Redesigning a two-helix minibinder against the FAD assembly factor SdhE

The target is the FAD assembly factor SdhE from the Terrabacteria group, possibly one domain of it: MNPQLLRHLWSLVERSQSSHLLALDDHGLVCWLLEQFVGQQPINQSEADQLHHYIRDKIPLIRDLAQEH

The binder at the outset is a 76-residue minibinder: MSEEERRRARRILRTLLRQFLDILDELIEVERALERGESLEEAEEIAYIAAFHAHQAMDLARRLKGIIRRMRRRAQ

Every structure and every binding effect described here comes from computation; none has been measured in a laboratory.

The first mutant carries Gln56Ala, in the binder's second helix, and it is predicted to bind worse than the starting design. The swap trims a long, polar side chain down to a single methyl group, so whatever reach or hydrogen bonding the glutamine offers is gone. The model does not settle on one placement for either version, though, so no contact can be held responsible. The starting design remains the current lead, with Gln56 in place.

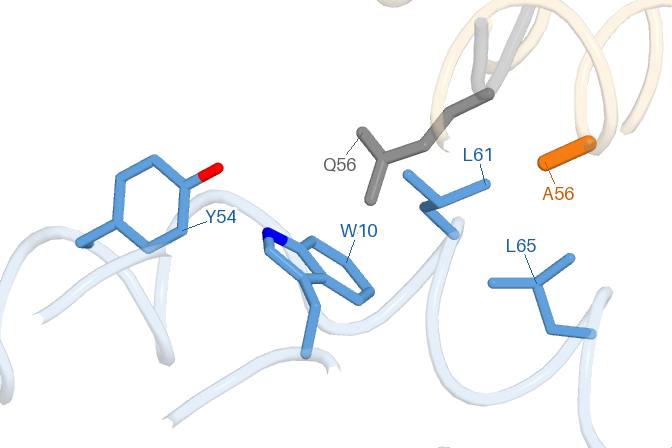
Close-up of Gln56Ala, with the old side chain in gray, the new one in orange and the target's Trp10, Tyr54, Leu61 and Leu65 in blue. Each close-up shows one of several predicted models, with close polar atoms joined by dashes; the text goes by what most predictions agree on, which may be fewer bonds.

Next comes Arg63His, further along the same binder helix, and predicted affinity is about the same as before. Arginine is long and reliably positive; histidine is shorter and carries much less positive charge at neutral pH. That is a real change in chemistry, yet the prediction hardly registers it. As the binder is still not placed with any certainty before or after the swap, the contacts cannot say why. Arg63 stays, and the starting design is still the one to beat.

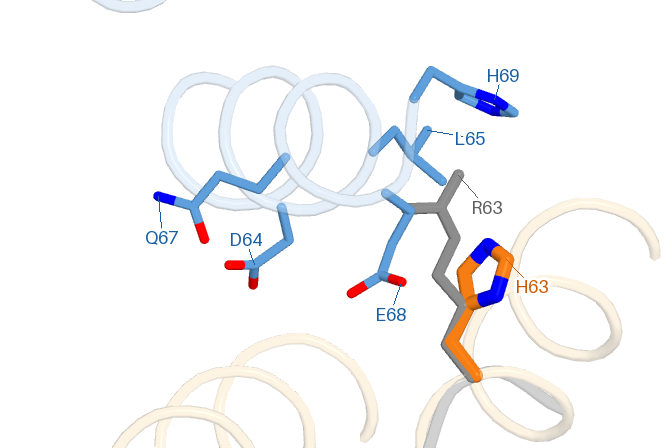
Close-up of Arg63His, showing the target's Asp64, Leu65, Gln67, Glu68 and His69.

The swap Gln19Glu moves to the binder's first helix, and this mutant is predicted to bind worse than the current lead. Glutamine and glutamate are nearly the same size, so the main difference is a new negative charge. That charge may be unwelcome, but this is only a guess, because the modelled position of the binder is uncertain with either residue. Gln19 is kept.

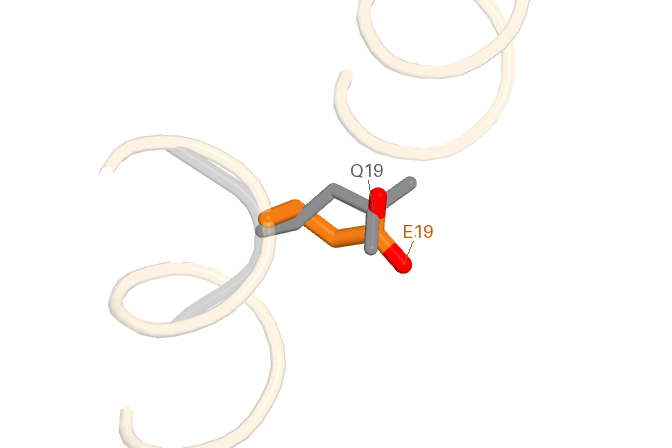
Close-up of Gln19Glu, with the old binder laid onto the new pose and no target residue close enough to be drawn.

With Phe52Ile, in the middle of the second helix, predicted binding is stronger than for the starting design. The phenylalanine has no dependable placement against the target. The isoleucine does get one, although its contact is light: it just reaches the target's Pro3, Leu6 and Trp10. These are nonpolar neighbors, and a compact, greasy side chain probably suits them better than a bulky ring. This mutant becomes the current lead, so Ile52 is carried into everything that follows.

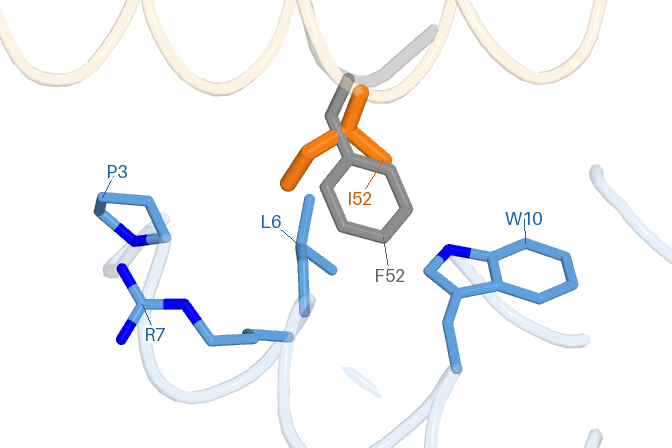
Close-up of Phe52Ile, showing the target's Pro3, Leu6, Arg7 and Trp10.

Asp59Leu, also in the second helix, is again predicted to bind better than the current lead. Position 59 itself changes little in contact terms, since both the aspartate and the leucine only graze the target's Leu65. The likely benefit is that a charged group no longer sits beside a nonpolar one. Elsewhere, the binder's Ile12 now rests against the target's Asp64, Thr15 against Pro60 and Ile52 more firmly against Pro3, while Leu60 loses its contact with Leu61 and Arg63 its hydrogen bond to the backbone of Asp64. Leu59 is carried forward in the new lead.

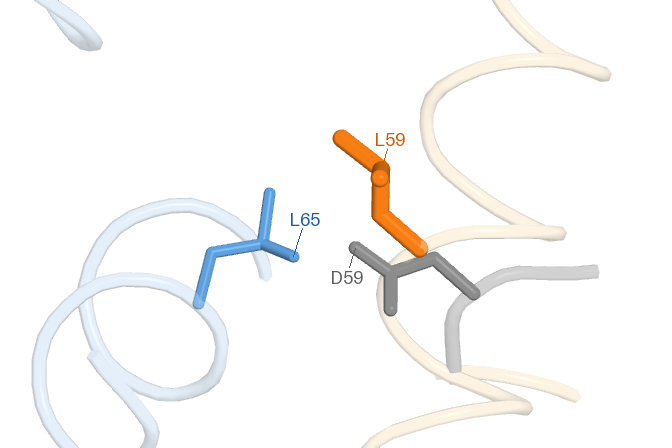
Close-up of Asp59Leu, showing the target's Leu65.

Ile49Leu exchanges one nonpolar residue for another of the same size, and the mutant is predicted to bind far worse. In the current lead, Ile49 lies in the second helix against the target's Pro3 and Leu6. With leucine there, the model loses its clear placement of the binder altogether. Since greasiness and bulk are essentially unchanged, what remains is shape: isoleucine branches right next to the backbone and leucine one carbon further out. This site seems to be sensitive to that difference. Ile49 stays.

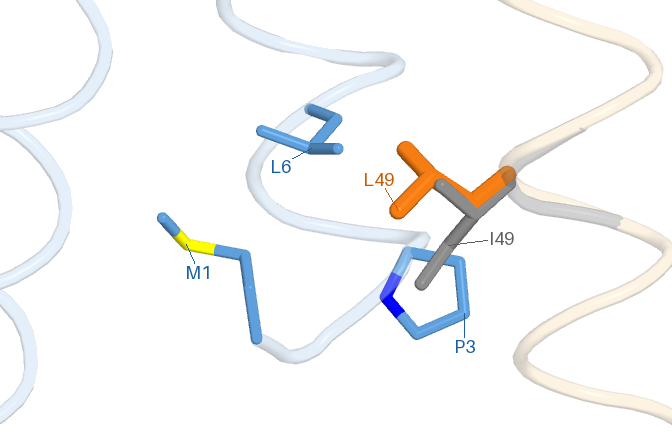
Close-up of Ile49Leu, with the variant laid onto the earlier design's pose and the target's Met1, Pro3 and Leu6 shown.

In the first helix, Arg11Gln gives a mutant with lower predicted affinity than the current lead. Arg11 forms a salt bridge with the target's Asp64 and a hydrogen bond to Gln67. The glutamine keeps only a hydrogen bond to Asp64, and the binder's Arg63 also drops its contact with Glu68. Glutamine is polar but neutral, so it can't replace the charge pairing, which is a reasonable explanation for the loss. The lead keeps Arg11.

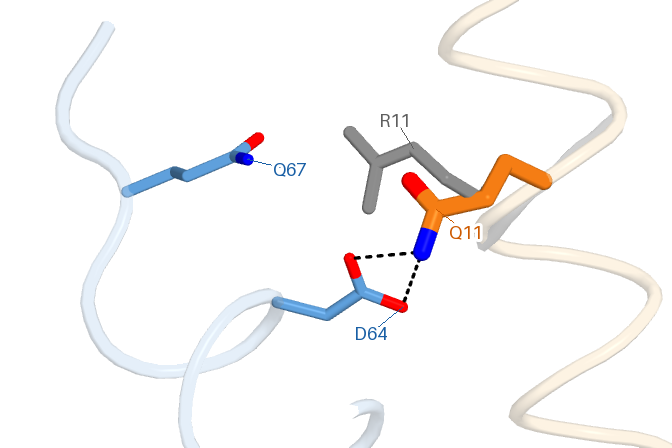
Close-up of Arg11Gln, showing the target's Asp64 and Gln67.

Leu60Ala cuts back a side chain in the second helix, and predicted binding is far weaker. The leucine sits against the target's Asp64 and Leu65, covering the nonpolar part of that surface. Alanine is too short to fill the same space, and with it the model no longer finds a trustworthy arrangement of the two proteins. The loss of nonpolar bulk is probably what hurts. Leu60 is retained.

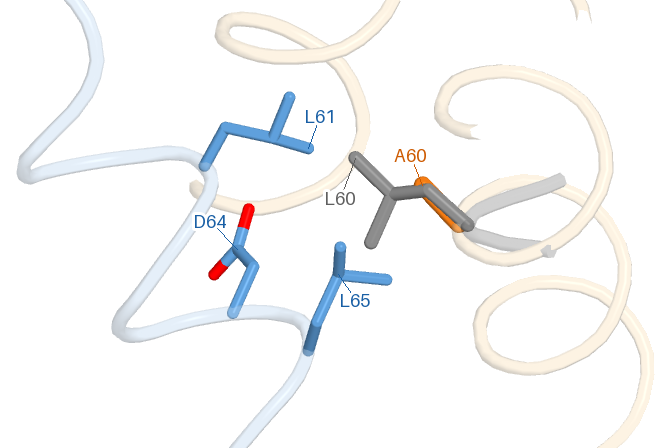
Close-up of Leu60Ala, showing the target's Leu61, Asp64 and Leu65.

A second swap at position 56, Gln56Glu, produces a mutant predicted to bind far worse than the current lead. By now Gln56 has a defined role, lying against the target's Trp10. Glutamate has almost the same size and shape, but it brings a negative charge to the side of a large aromatic ring, and the modelled complex loses its definition. The charge is the obvious suspect, as little else differs. Gln56 remains.

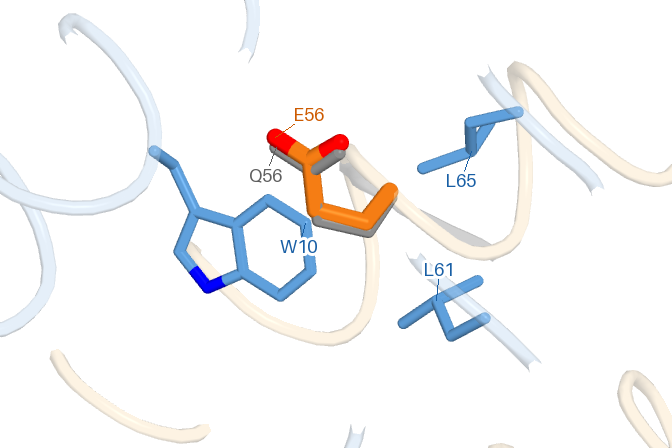
Close-up of Gln56Glu, showing the target's Trp10, Leu61 and Leu65.

Arg11Gln+Ile12Met changes two neighbors in the first helix, and this mutant is predicted to bind worse than the current lead. At position 11 the salt bridge with the target's Asp64 and the hydrogen bond to Gln67 again give way to a single hydrogen bond to Asp64. At position 12, methionine rests against Asp64 just as isoleucine does. Arg11Gln alone also lowers predicted affinity in this same lead, so losing the arginine's charge probably accounts for at least part of the result. What the methionine adds or subtracts can't be separated. Neither swap is kept.

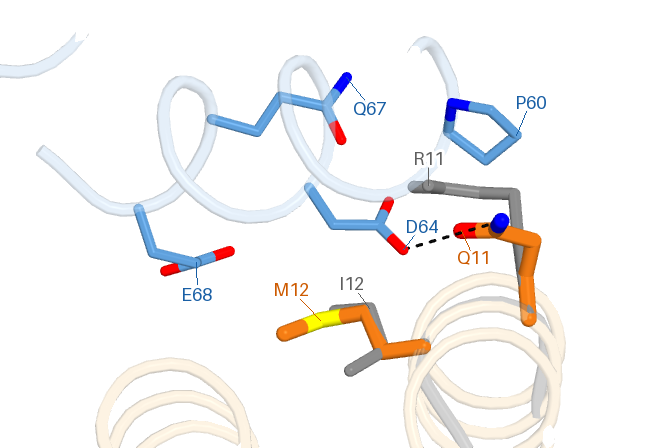
Close-up of Arg11Gln+Ile12Met, showing the target's Pro60, Asp64, Gln67 and Glu68.

For Arg18Val, in the first helix, predicted affinity is about the same as the current lead's. Arg18 comes only loosely near the target's Asp57, and valine, shorter and uncharged, makes no lasting contact at all. Opposite charges might be expected to help here, but an arginine that scarcely meets its partner probably has little to lose. Arg18 stays in the lead.

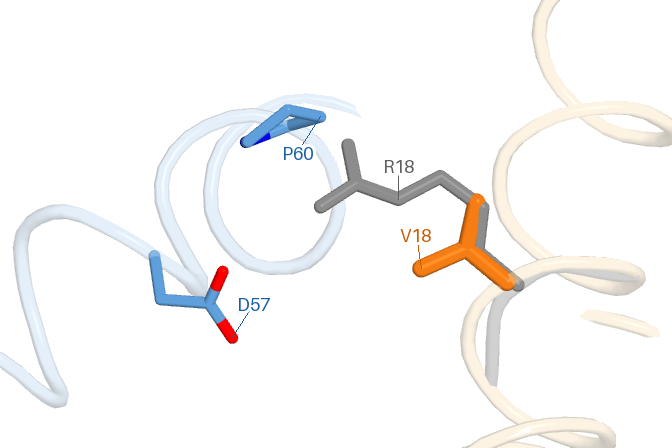
Close-up of Arg18Val, showing the target's Asp57 and Pro60.

Asp22Tyr, one helical turn further along, is predicted to bind far worse than the current lead. Asp22 forms a salt bridge with the target's Lys58. Tyrosine has no negative charge to offer the lysine and is much bulkier, and the model can no longer place the binder with any assurance. Lost charge and added size could both contribute, and this one swap doesn't tell them apart. The aspartate is kept.

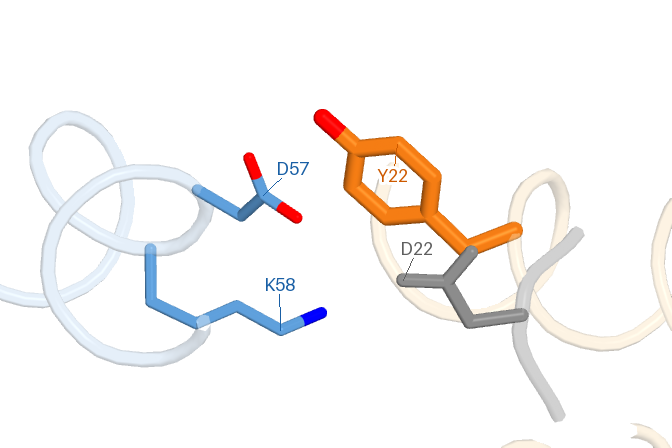
Close-up of Asp22Tyr, showing the target's Asp57 and Lys58.

Glu45Gln, near the start of the second helix, leaves predicted binding about the same as in the current lead. Glu45 touches the target's Pro3, and glutamine, nearly identical in size, touches it too. Proline has no charge to pair with, so removing the negative charge probably costs little. The binder's Arg11 does lose its hydrogen bond to the target's Gln67 in this model, without a visible penalty. Glu45 remains in the lead.

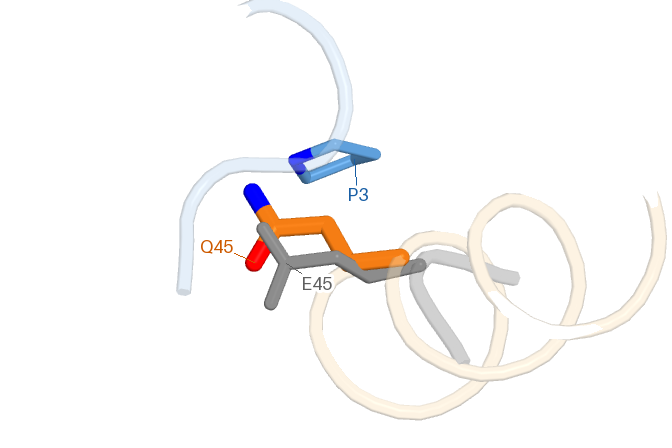
Close-up of Glu45Gln, showing the target's Pro3.

Gln56Phe+Leu60Tyr puts two aromatic rings on the second helix, and predicted binding is far weaker than for the current lead. Before the change, Gln56 lies against the target's Trp10, and Leu60 against Asp64 and Leu65. Afterwards neither position has a dependable contact. Both replacements are larger than the originals, so crowding is a plausible cause, but the pair was tried together and the blame can't be divided. The lead keeps Gln56 and Leu60.

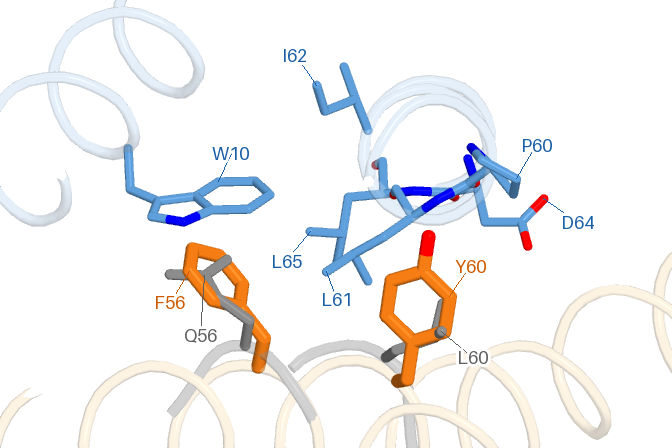
Close-up of Gln56Phe+Leu60Tyr, with the variant laid onto the earlier design's pose and the target's Trp10, Pro60, Leu61, Ile62, Asp64 and Leu65 shown.

His53Asp, in the second helix, is predicted to bind far better than the current lead. The histidine both hydrogen-bonds to the target's Tyr54 and lies against it; the smaller, negatively charged aspartate keeps the hydrogen bond and gives up the rest. Elsewhere, the binder's Leu60 gains a contact with the target's Leu61. These are modest changes, and they don't explain so large a predicted gain. Asp53 is carried forward in the new lead.

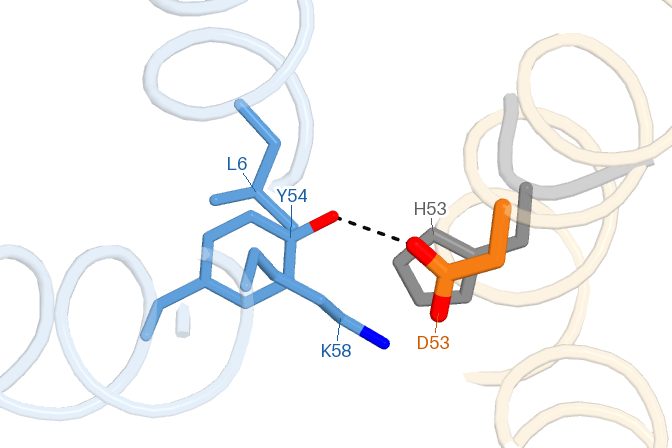
Close-up of His53Asp, showing the target's Leu6, Tyr54 and Lys58.

Tyr48Glu+Arg63Lys makes two changes in the second helix, and the mutant is predicted to bind better than the current lead. Tyr48 rests against the target's Pro3. Glu48 keeps that contact, reaches Arg7 as well and forms a salt bridge with it, a natural match of opposite charges. Arg63 lies against the target's Glu68, whereas Lys63 lies against Asp64 and Leu65 and hydrogen-bonds to the backbone of Gln67. Two other binder residues gain contacts: Arg8 hydrogen-bonds to the backbone of Glu68, and Arg70 touches His69. The new salt bridge is an attractive explanation, but the swaps arrive together, so neither can claim the gain. Both are carried forward.

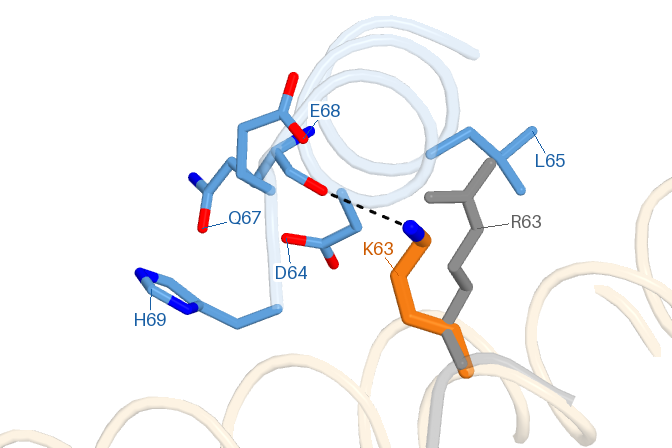
Close-up of Arg63Lys, showing the target's Asp64, Leu65, Gln67, Glu68 and His69.

Leu60Phe returns to position 60, and predicted affinity is far lower than for the current lead. The phenylalanine still touches the same three target residues as the leucine, namely Leu61, Asp64 and Leu65. Around it, though, the binder's Ile12 loses Asp64, Arg70 loses His69, and Arg8 trades its hydrogen bond to the backbone of Glu68 for a salt bridge with that residue. The larger ring may be forcing its surroundings to shift, which would make leucine's size the better fit. Leu60 stays.

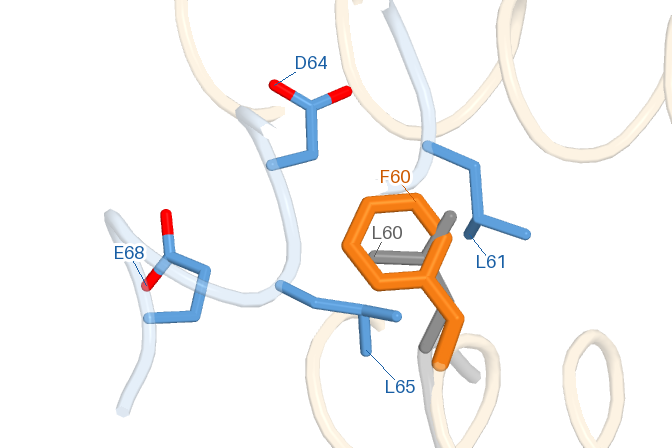
Close-up of Leu60Phe, showing the target's Leu61, Asp64, Leu65 and Glu68.

Ile12Arg places a long, positive side chain in the first helix, with predicted binding about the same as the current lead's. Ile12 rests against the target's Asp64. Arg12 does too, and adds hydrogen bonds to Gln67 and to the backbone of His69, while the binder's Arg8 loses its own hydrogen bond to the backbone of Glu68. Gains and losses may roughly cancel, and extra hydrogen bonds in a model need not mean higher predicted affinity. The lead keeps Ile12.

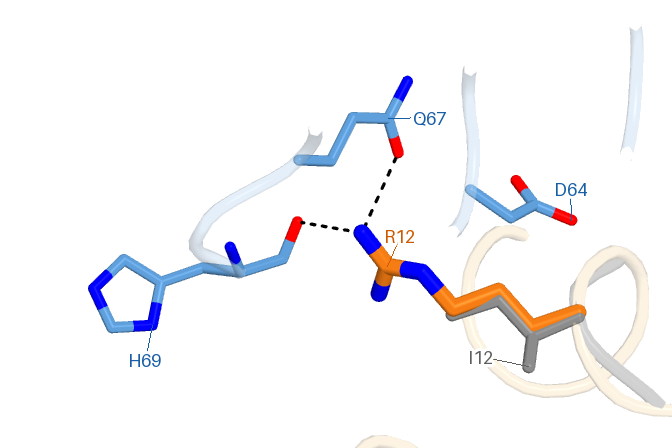
Close-up of Ile12Arg, showing the target's Asp64, Gln67 and His69.

Ala33Ser+Glu45Gln pairs a swap near the end of the first helix with one already seen in the second, and predicted affinity is again about the same as the current lead's. Neither alanine nor serine at position 33 has a lasting contact with the target, and position 45 touches Pro3 with either residue. The binder's Gln19 loses its contact with the target's Leu61, with no clear effect on the prediction. A small change away from the target and a loss of charge beside a proline would both be expected to matter little. Neither swap is adopted.

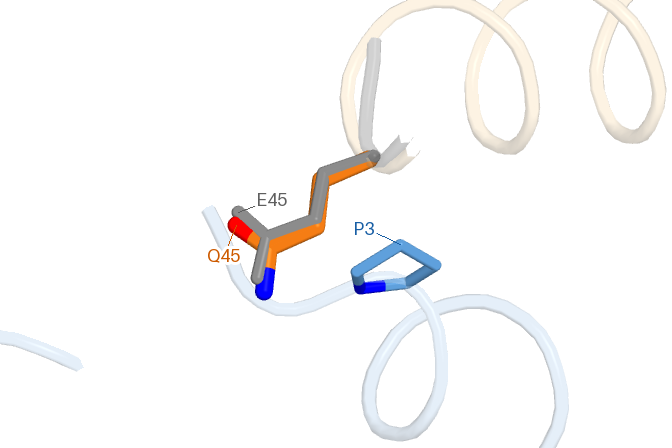
Close-up of Glu45Gln, from the mutant Ala33Ser+Glu45Gln, showing the target's Pro3.

The best design overall is therefore the mutant that brought in Tyr48Glu+Arg63Lys, on top of Phe52Ile, Asp59Leu and His53Asp. It is predicted to bind far better than the starting design, and unlike that design it has a confidently modelled interface. Its sequence is: MSEEERRRARRILRTLLRQFLDILDELIEVERALERGESLEEAEEIAEIAAIDAHQAMLLARKLKGIIRRMRRRAQ

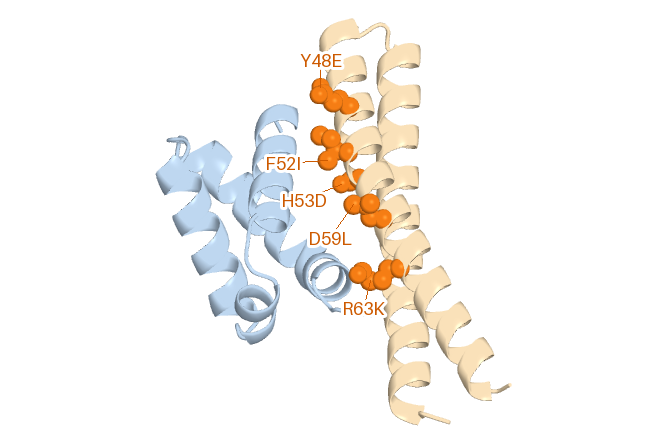
The whole final complex, with the target in pale blue, the binder in pale orange and the side chains that differ from the start as orange spheres.

Taken together, the predictions favor a binder that offers this target a nonpolar strip along its second helix, with charges placed to meet specific partners. The strip is built on Ile49, Ile52 and Leu60. Ile49 and Ile52 cover the target's Pro3 and Leu6, with Ile49 also reaching Met1 and Ile52 reaching Arg7. Position 49 calls for isoleucine in particular, as even leucine is predicted to be far worse. At position 52, isoleucine is favored over phenylalanine. Leu60 covers Leu61, Asp64 and Leu65, and its size appears to matter: alanine and phenylalanine are each predicted to be far worse, and tyrosine fares no better in a mutant that also changes position 56. At position 59, leucine is favored over aspartate, although its contact is slight.

Gln56, against the target's Trp10, is best left neutral and polar. Alanine and glutamate are both predicted to be worse there, and phenylalanine appears only in the unsuccessful pair with Leu60Tyr.

Among the charged positions, Arg11 belongs opposite the target's Asp64, and Asp22 opposite Lys58, despite the like charge of Asp57 close by. Glu48 opposite Arg7 and Lys63 near Asp64 and Leu65 look favorable, but only as a pair. Asp53, hydrogen-bonded to Tyr54, goes with the largest single predicted gain, for reasons the contacts leave open. Gln19 hydrogen-bonds to Lys58 and touches Leu61 in the final model; glutamate there was predicted to be worse, though only in the poorly placed starting design.

Other positions are more forgiving. Position 12 accepts isoleucine or arginine, position 45 accepts glutamate or glutamine, and Arg18 could become valine, all with little predicted change. What the predictions advise against is trimming or enlarging Leu60, putting a negative charge beside Trp10, and giving up the charges that face Asp64 and Lys58.